Interviewer: What is the target?

Designer: A DUF4760 domain-containing protein from Escherichia, possibly just one domain of it. The site is mostly helical, with hydrophobic side chains bordered by polar ones. Every structure and binding effect here is inferred by computation, not observed.

Interviewer: The target sequence is DVYQSTIALLISSVLLGSGWWVQATVSKVAARKSHTLNTLMNQRNSELFHKKVSSVANTFGLRKTINEIIAKQRLVPNDKDLKNKKVHDEYISAGNDMFFILNYYEFICSGIINGDFDEDSMKECLGQIVPGLEVRAFHFIRIAREISGSSCFCNFVAVSDKWSTNGGSLILRHEKGEPVINNLTHCFEETACYNTTS

The starting minibinder is SEEMRRYLPSVARLLEMIREMIRSGESSQQLVLAMMVIPAIMQYLQFELKEAEADDDDDELAEEIREMLAKLRQAYDDLREALQRQQQ

Predicted starting complex, target first:
Amino acid sequence: DVYQSTIALLISSVLLGSGWWVQATVSKVAARKSHTLNTLMNQRNSELFHKKVSSVANTFGLRKTINEIIAKQRLVPNDKDLKNKKVHDEYISAGNDMFFILNYYEFICSGIINGDFDEDSMKECLGQIVPGLEVRAFHFIRIAREISGSSCFCNFVAVSDKWSTNGGSLILRHEKGEPVINNLTHCFEETACYNTTS
Amino acid sequence: SEEMRRYLPSVARLLEMIREMIRSGESSQQLVLAMMVIPAIMQYLQFELKEAEADDDDDELAEEIREMLAKLRQAYDDLREALQRQQQ
């Protein structure tokens, strides 16, 4: 039990990291070592998933795009921009929670792509949720892929592209040069805890 | 709310497919995937439940969502038990 709990904590900690690294690690573990680790991970992931989704919703709301500066501060921090460290720390904590959620959905989307479940049934239930998460987390995904490459969240983006009713994945359209950012509604009109850049 | 009333039958169809996956007993990978999908659907329904409860006129929808959440929790527990039997 201690080793299994320790392994589950290690996997949960890795899920807080980069999406592509976590996806590769979990996919390898799930393919080979799987039953005990998967059972423990799923029980813990379910409890953690609820807490993380609630944290993000309390901080950023449910439907709007989290502002670019918040994603930048999580991914490429710059202390010179801080006006209010307490609010900044809250945004970073909720940003970590958003990465947990993205990794959770990346794993689900990997299963969809691999044919582990009937895709039409998954689309009926997740078909609005996956593209909606792409909208909310757009800058987190975009910047992570700019830093780490197009393998980062690649299954999530592929499923969002297949299921989108509005021209495909926002991420892929942005990467092709479309001005999709102009159509996003952001959580905050101003992020007063950060200095404006010039 | 009309979109939610159309969504609930889709969740019910997914639950029937999950029940069939458990009966057929084929793949632990499929059971694990279903176990991760259920919390995602439940969280979406929990947000919609809060909206329905805030609107006094949607008590009927709120009750339908509560019933579906209970079915999803039962399906999650059934999947966990099925996966544990495969581990033996």

Each variant is compared with the parent, the best design so far, and replacements are always in the binder. Take Ser10 to Ala, Gln30 to Lys and Tyr76 to Phe. Ser10 touches target Glu124, while Gln30 and Tyr76 hydrogen-bond to the backbone of target Asp116 and Asn42, respectively. Claim: this variant binds better. Agree?

Designer: Agree, as predicted, and it becomes the parent. Ala10 keeps its contact. Both hydrogen bonds go, but Lys30 lies against target Asp116 and Phe76 against target Ser46. Complementary charge may help, though no replacement is tested alone.

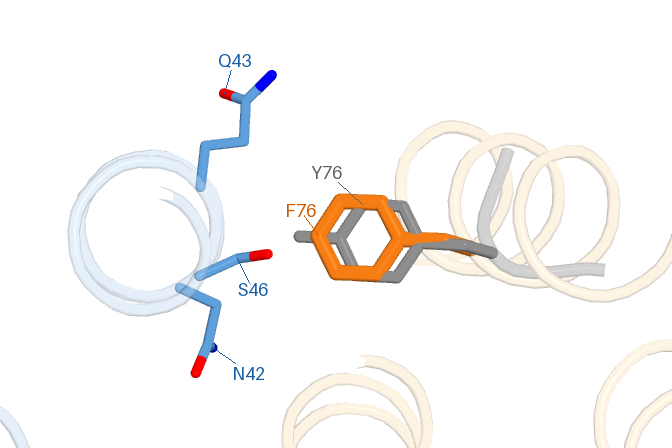
Tyr76 to Phe beside target Asn42, Gln43 and Ser46, with old side chains gray, new ones orange and target residues blue. These views use one predicted model apiece and draw its polar contacts as dashes; the text follows the consensus of the predictions, so the two can differ.

Interviewer: Met17 to Ile, Gln43 to Ala, Gln87 to Leu. Met17 touches target Phe117, Asp118 and Ser121; the glutamines hydrogen-bond to target His50 and Thr36, respectively. How does the interaction change?

Designer: It is predicted to stay about the same, so the parent stands. Ile17 loses target Ser121, Ala43 touches target Phe49 and Val53, and Leu87 meets target Leu37. Binder Gln46 takes over the His50 bond, perhaps compensating.

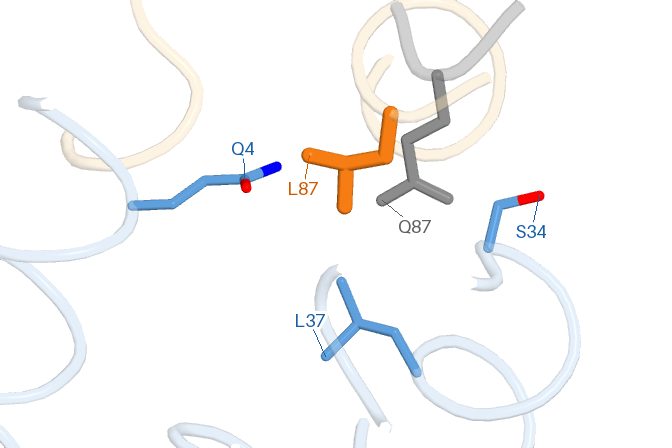
Gln87 to Leu near target Ser34 and Leu37, with the parent laid onto the new pose.

Interviewer: Ile41 rests on target Cys125, and Gln84 grazes target Thr39. Before I order Ile41 to Tyr with Gln84 to Leu, do they hurt binding?

Designer: Yes, predicted binding suffers badly. No reliable arrangement emerges; tyrosine may be too bulky beside that cysteine.

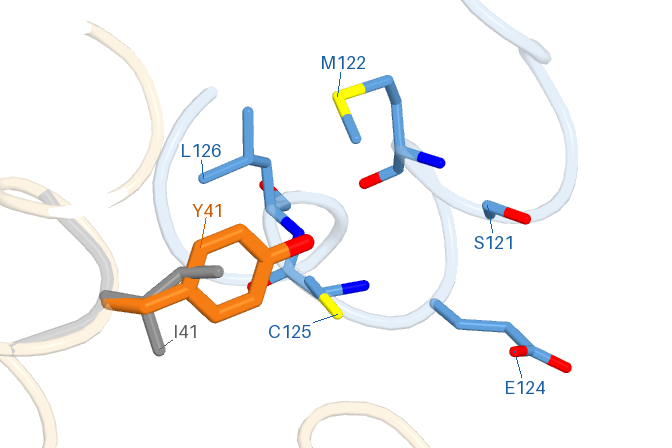
Ile41 to Tyr, overlaid on the parent's pose near target Cys125 and Leu126.

Interviewer: Ala34 to Glu, Gln43 to Trp. Ala34 touches target Phe117; Gln43 contacts target His50 and Val53. Claim: this binds better.

Designer: Disagree; the prediction is far worse. Trp43 reaches target Ser54, Ala57 and Leu62, but Glu34 puts a charge against target Phe117, which binder Leu14 and Met21 no longer touch. Disturbing that hydrophobic cluster probably outweighs the gains.

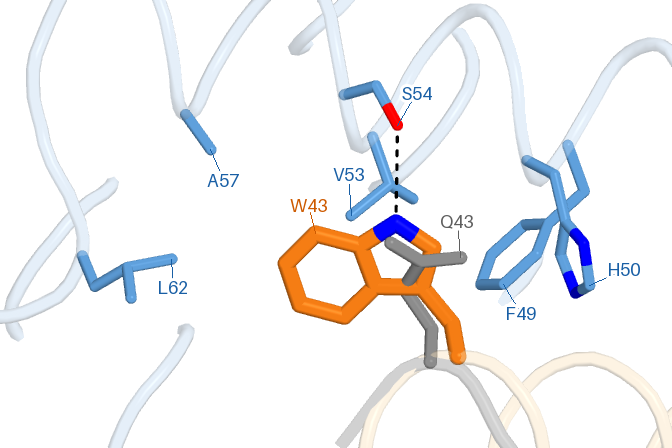
Gln43 to Trp among target His50, Val53, Ser54, Ala57 and Leu62.

Interviewer: Leu14 to Val, Gln29 to Asn. Leu14 covers target Phe117, Met122 and Cys125; Gln29 hydrogen-bonds to target Asp116. What happens to the interaction?

Designer: It weakens in the prediction. Val14 gains target Ser121 but loses Phe117, and Asn29 holds no lasting contact. Both seem too short.

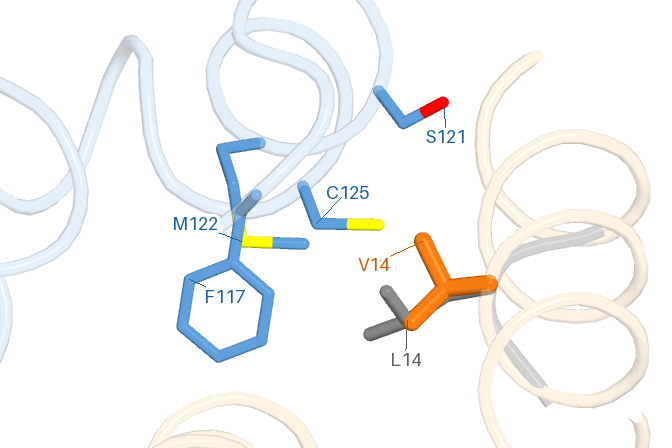
Leu14 to Val beside target Phe117, Ser121, Met122 and Cys125.

Interviewer: Ala10 to Arg, Ala40 to Tyr, Tyr44 to Thr. Ala10 touches target Glu124, Ala40 target Phe49 and Tyr105, and Tyr44 target Ile129. Would ordering these cost binding?

Designer: Yes, heavily, by prediction, and the placement becomes uncertain. Tyr40 may crowd the target's aromatic rings while Thr44 uncovers Ile129.

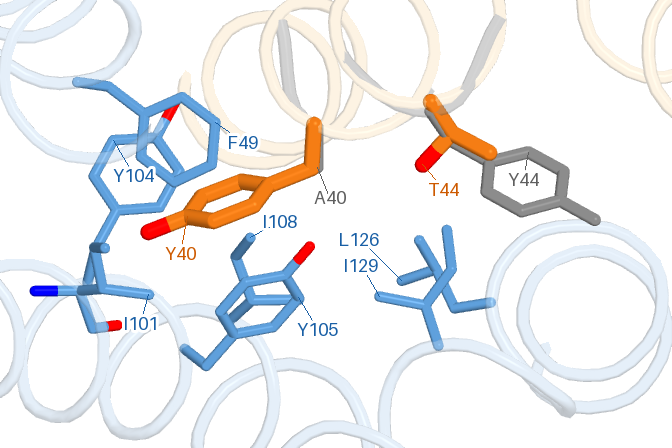
Ala40 to Tyr and Tyr44 to Thr, overlaid on the parent's pose near target Phe49, Tyr105 and Ile129.

Interviewer: Val11 to Ile, Ile18 to Val, Glu51 to Ser. Val11 and Ile18 only brush target Cys125 and Phe117, respectively; Glu51 has no steady partner. I claim this beats the parent.

Designer: Disagree; it is predicted to be far worse, with no dependable pose. Such faint contacts don't explain that.

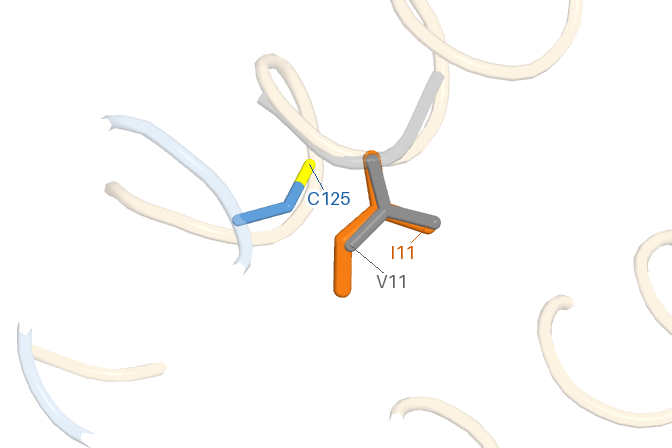
Val11 to Ile, overlaid on the parent's pose near target Cys125.

Interviewer: Leu33 to His, Pro39 to Met. Leu33 nestles among target Ile108, Gly111, Asp116 and Phe117; Pro39 meets target Ser46 and Phe49. State the effect.

Designer: The modelled interaction is greatly diminished. Met39 keeps both neighbours. His33 hydrogen-bonds to target Asp116 and touches Phe107 but leaves Ile108 and Gly111. A polar ring probably suits this greasy pocket poorly.

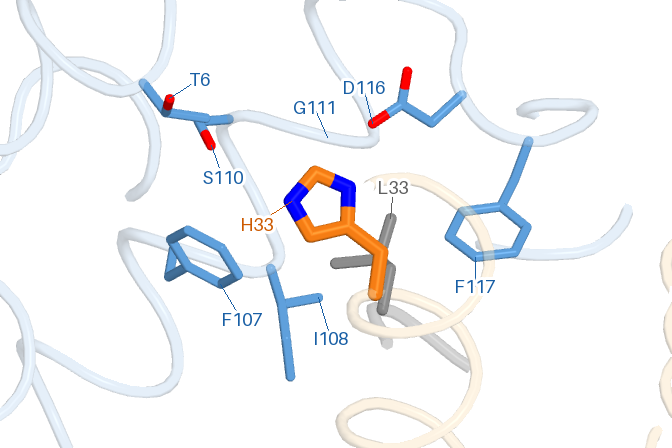
Leu33 to His among target Phe107, Ile108, Asp116 and Phe117.

Interviewer: Ala34 to Trp and Met36 to Ile are up for ordering. Ala34 touches target Phe117; Met36 lies across target Tyr104, Phe107 and Ile108. Any harm?

Designer: Yes, a large predicted loss, with no trustworthy docking. Tryptophan may be oversized, and branched isoleucine may fit less well than flexible methionine.

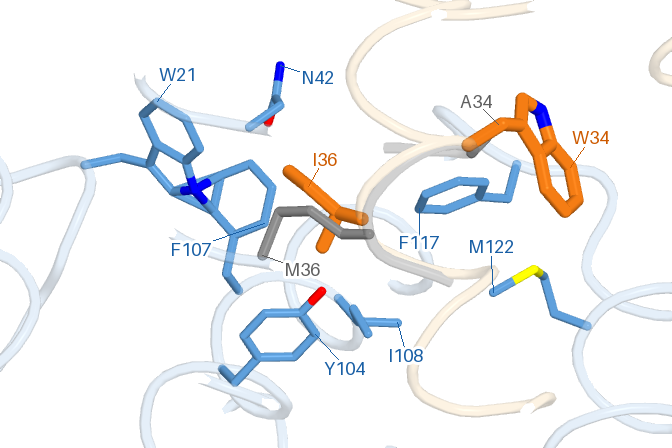
Met36 to Ile and Ala34 to Trp near target Tyr104, Phe107, Ile108 and Phe117.

Interviewer: Pro39 to Ile, Glu51 to Gln. Pro39 touches target Ser46 and Phe49; Glu51 has no regular contact. Claim: a better binder.

Designer: Disagree; predicted binding is worse. Ile39 adds target Tyr104 and Gln51 stays unengaged, but binder Leu14 loses target Phe117 and binder Leu33 loses target Ile108. The added bulk may shift the helices.

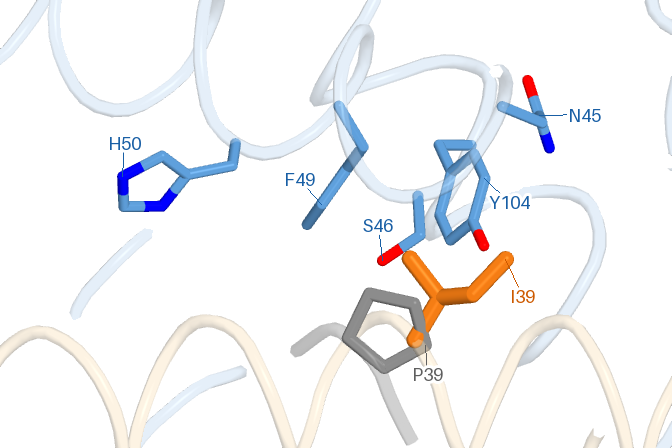
Pro39 to Ile beside target Ser46, Phe49 and Tyr104.

Interviewer: Ser28 to Asn, Leu33 to Glu. Ser28 hydrogen-bonds to target His35; Leu33 fills the pocket by target Ile108 and Phe117. How is the interaction altered?

Designer: It falls sharply in the prediction, leaving the pose unresolved. Burying a carboxylate near target Asp116 is a likely cause.

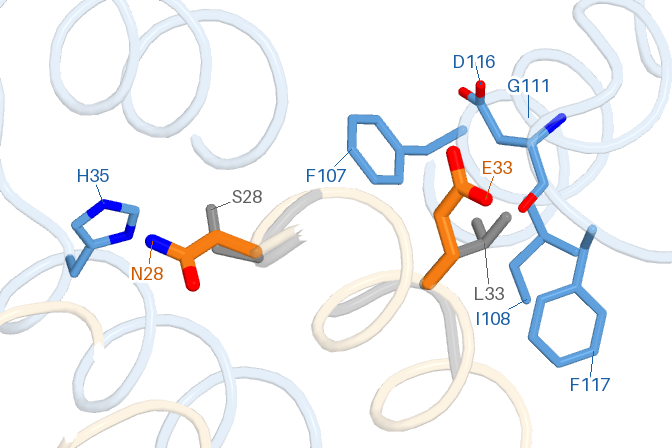
Leu33 to Glu and Ser28 to Asn, overlaid on the parent's pose near target His35, Ile108, Asp116 and Phe117.

Interviewer: Ser28 to Lys, Ala40 to Gly, Tyr44 to Asp. The old residues meet the target at His35, at Phe49 and Tyr105, and at Ile129, respectively. Before I order, does binding suffer?

Designer: Yes, severely, as computed, and no convincing complex forms. Glycine may loosen the helix, and aspartate is a poor partner for isoleucine.

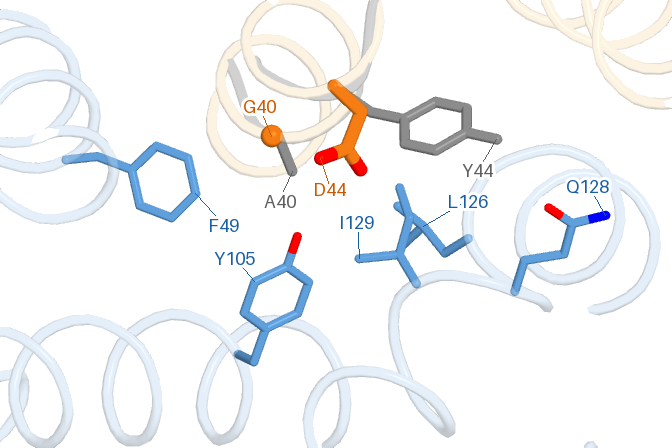
Tyr44 to Asp and Ala40 to Gly, overlaid on the parent's pose near target Phe49, Tyr105 and Ile129.

Interviewer: Leu33 to Phe, Met36 to Val, Ala40 to Tyr. The old trio spans the target's hydrophobic patch from Phe117 through Ile108 to Phe49. Claim: this improves binding.

Designer: Disagree; it is predicted to be much weaker, and its position is unclear. The side chains remain largely hydrophobic, so shape probably matters too.

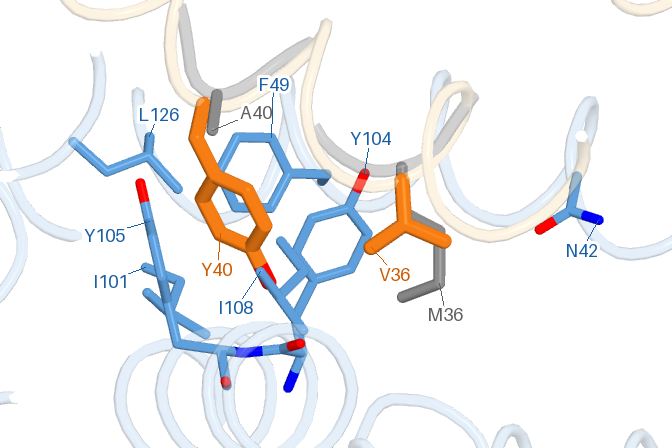
Ala40 to Tyr and Met36 to Val, overlaid on the parent's pose near target Phe49, Tyr104, Tyr105 and Ile108.

Interviewer: Tyr44 to Gln, Phe47 to Met, Phe76 to Thr. Tyr44 covers target Ile129, Phe47 target Val53, Ala57 and Leu62, and Phe76 target Ser46. What is the effect?

Designer: A much weaker modelled interaction. Gln44 still touches Ile129, Met47 keeps only Leu62, and Thr76 disengages. The rings' broad surfaces seem to be missed.

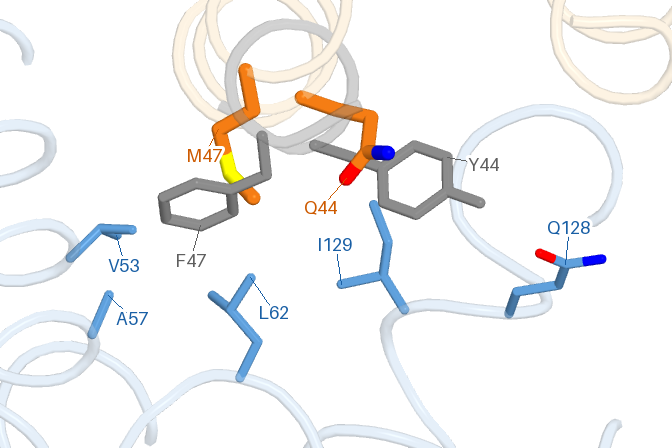
Phe47 to Met and Tyr44 to Gln near target Val53, Ala57, Leu62 and Ile129.

Interviewer: Met17 to Gln, Ala34 to Met. Both old residues touch target Phe117, and Met17 also meets target Asp118 and Ser121. If I order this, do I lose binding?

Designer: No, it is predicted to help, and this becomes the parent. Gln17 hydrogen-bonds to target Ser121, and Met34 reaches target Phe117 and Met122. Binder Leu14 and Met21 again leave Phe117, but flexible, nonpolar methionine may cover it in a way glutamate could not.

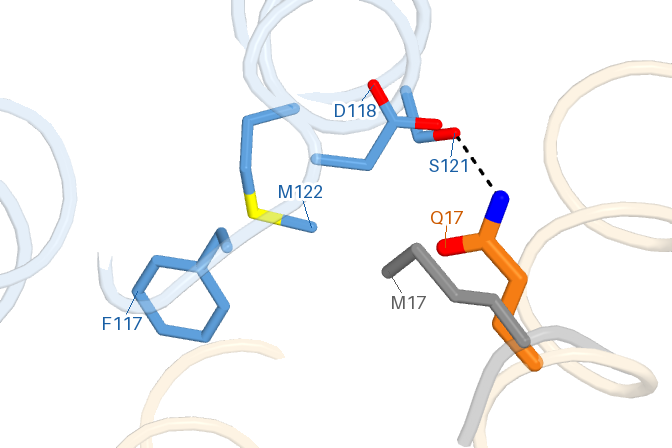
Met17 to Gln beside target Phe117, Asp118 and Ser121.

Interviewer: Pro39 to Thr, Gln43 to Ala. Pro39 touches target Ser46 and Phe49; Gln43 contacts target His50 and Val53. Claim: this binds better than the new parent.

Designer: Agree, the prediction improves, and both are carried forward. Thr39 hydrogen-bonds to target Ser46 and Tyr104, and Ala43 rests on target Phe49. The hydroxyl, which methionine and isoleucine lack, plausibly helps, though its effect isn't isolated.

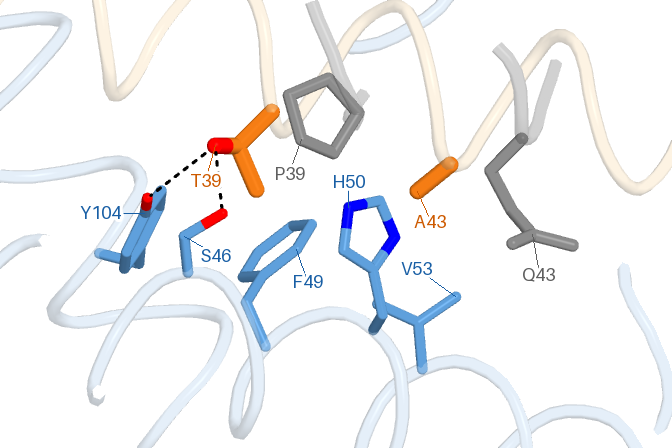
Pro39 to Thr and Gln43 to Ala among target Ser46, Phe49, His50 and Tyr104.

Interviewer: Ile41 to Met, Gln87 to Met. Ile41 touches target Cys125; Gln87 touches target His35 and hydrogen-bonds to target Thr39. How does the interaction respond?

Designer: It is predicted to weaken. Both methionines keep those neighbours, but the Thr39 bond goes, as does binder Tyr7's bond to the backbone of target Cys125. A new salt bridge from binder Glu48 to target Arg63 apparently cannot compensate.

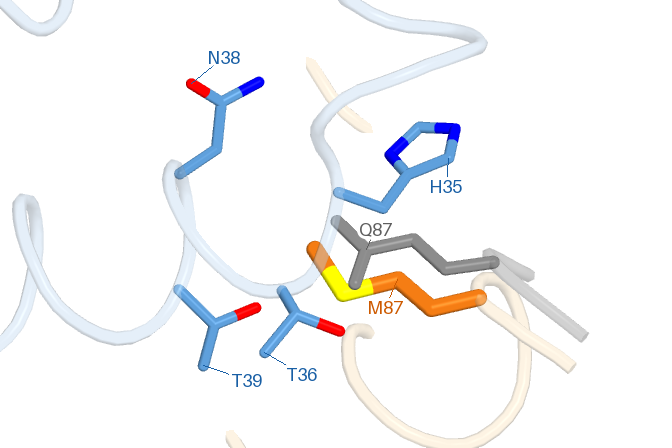
Gln87 to Met beside target His35 and Thr39.

Interviewer: Which design is best overall?

Designer: The one carrying Ala10, Gln17, Lys30, Met34, Thr39, Ala43 and Phe76. Its predicted binding is far better than the start's, with a confidently modelled interface.

Its sequence is SEEMRRYLPAVARLLEQIREMIRSGESSQKLVLMMMVITAIMAYLQFELKEAEADDDDDELAEEIREMLAKLRQAFDDLREALQRQQQ

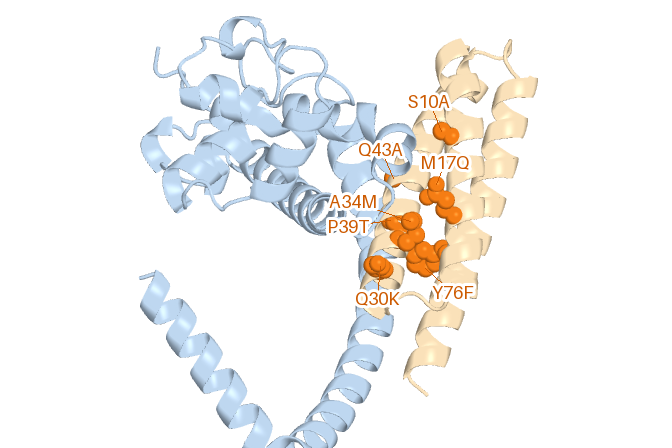
The final complex, with the target pale blue, the binder pale orange and side chains differing from the start as orange spheres.

Interviewer: What does this target want from a binder?

Designer: The predictions favor a closely fitted hydrophobic second helix: Leu33, Met34 and Met36 over target Phe107, Ile108 and Phe117, small Ala40 against target Phe49 and Tyr105, and aromatic Tyr44 and Phe47 on target Ile129 and Val53. Binder Leu14 and Ile41 cover target Cys125.

Around that core, they favor hydrogen bonds from binder Gln17, Thr39 and Gln87 to target Ser121, Ser46 and Thr39, respectively. They disfavor charge at binder positions 33 and 34, large rings at 34, 40 and 41, and removal of the existing aromatics. Since replacements come in groups, each single-position preference remains an inference.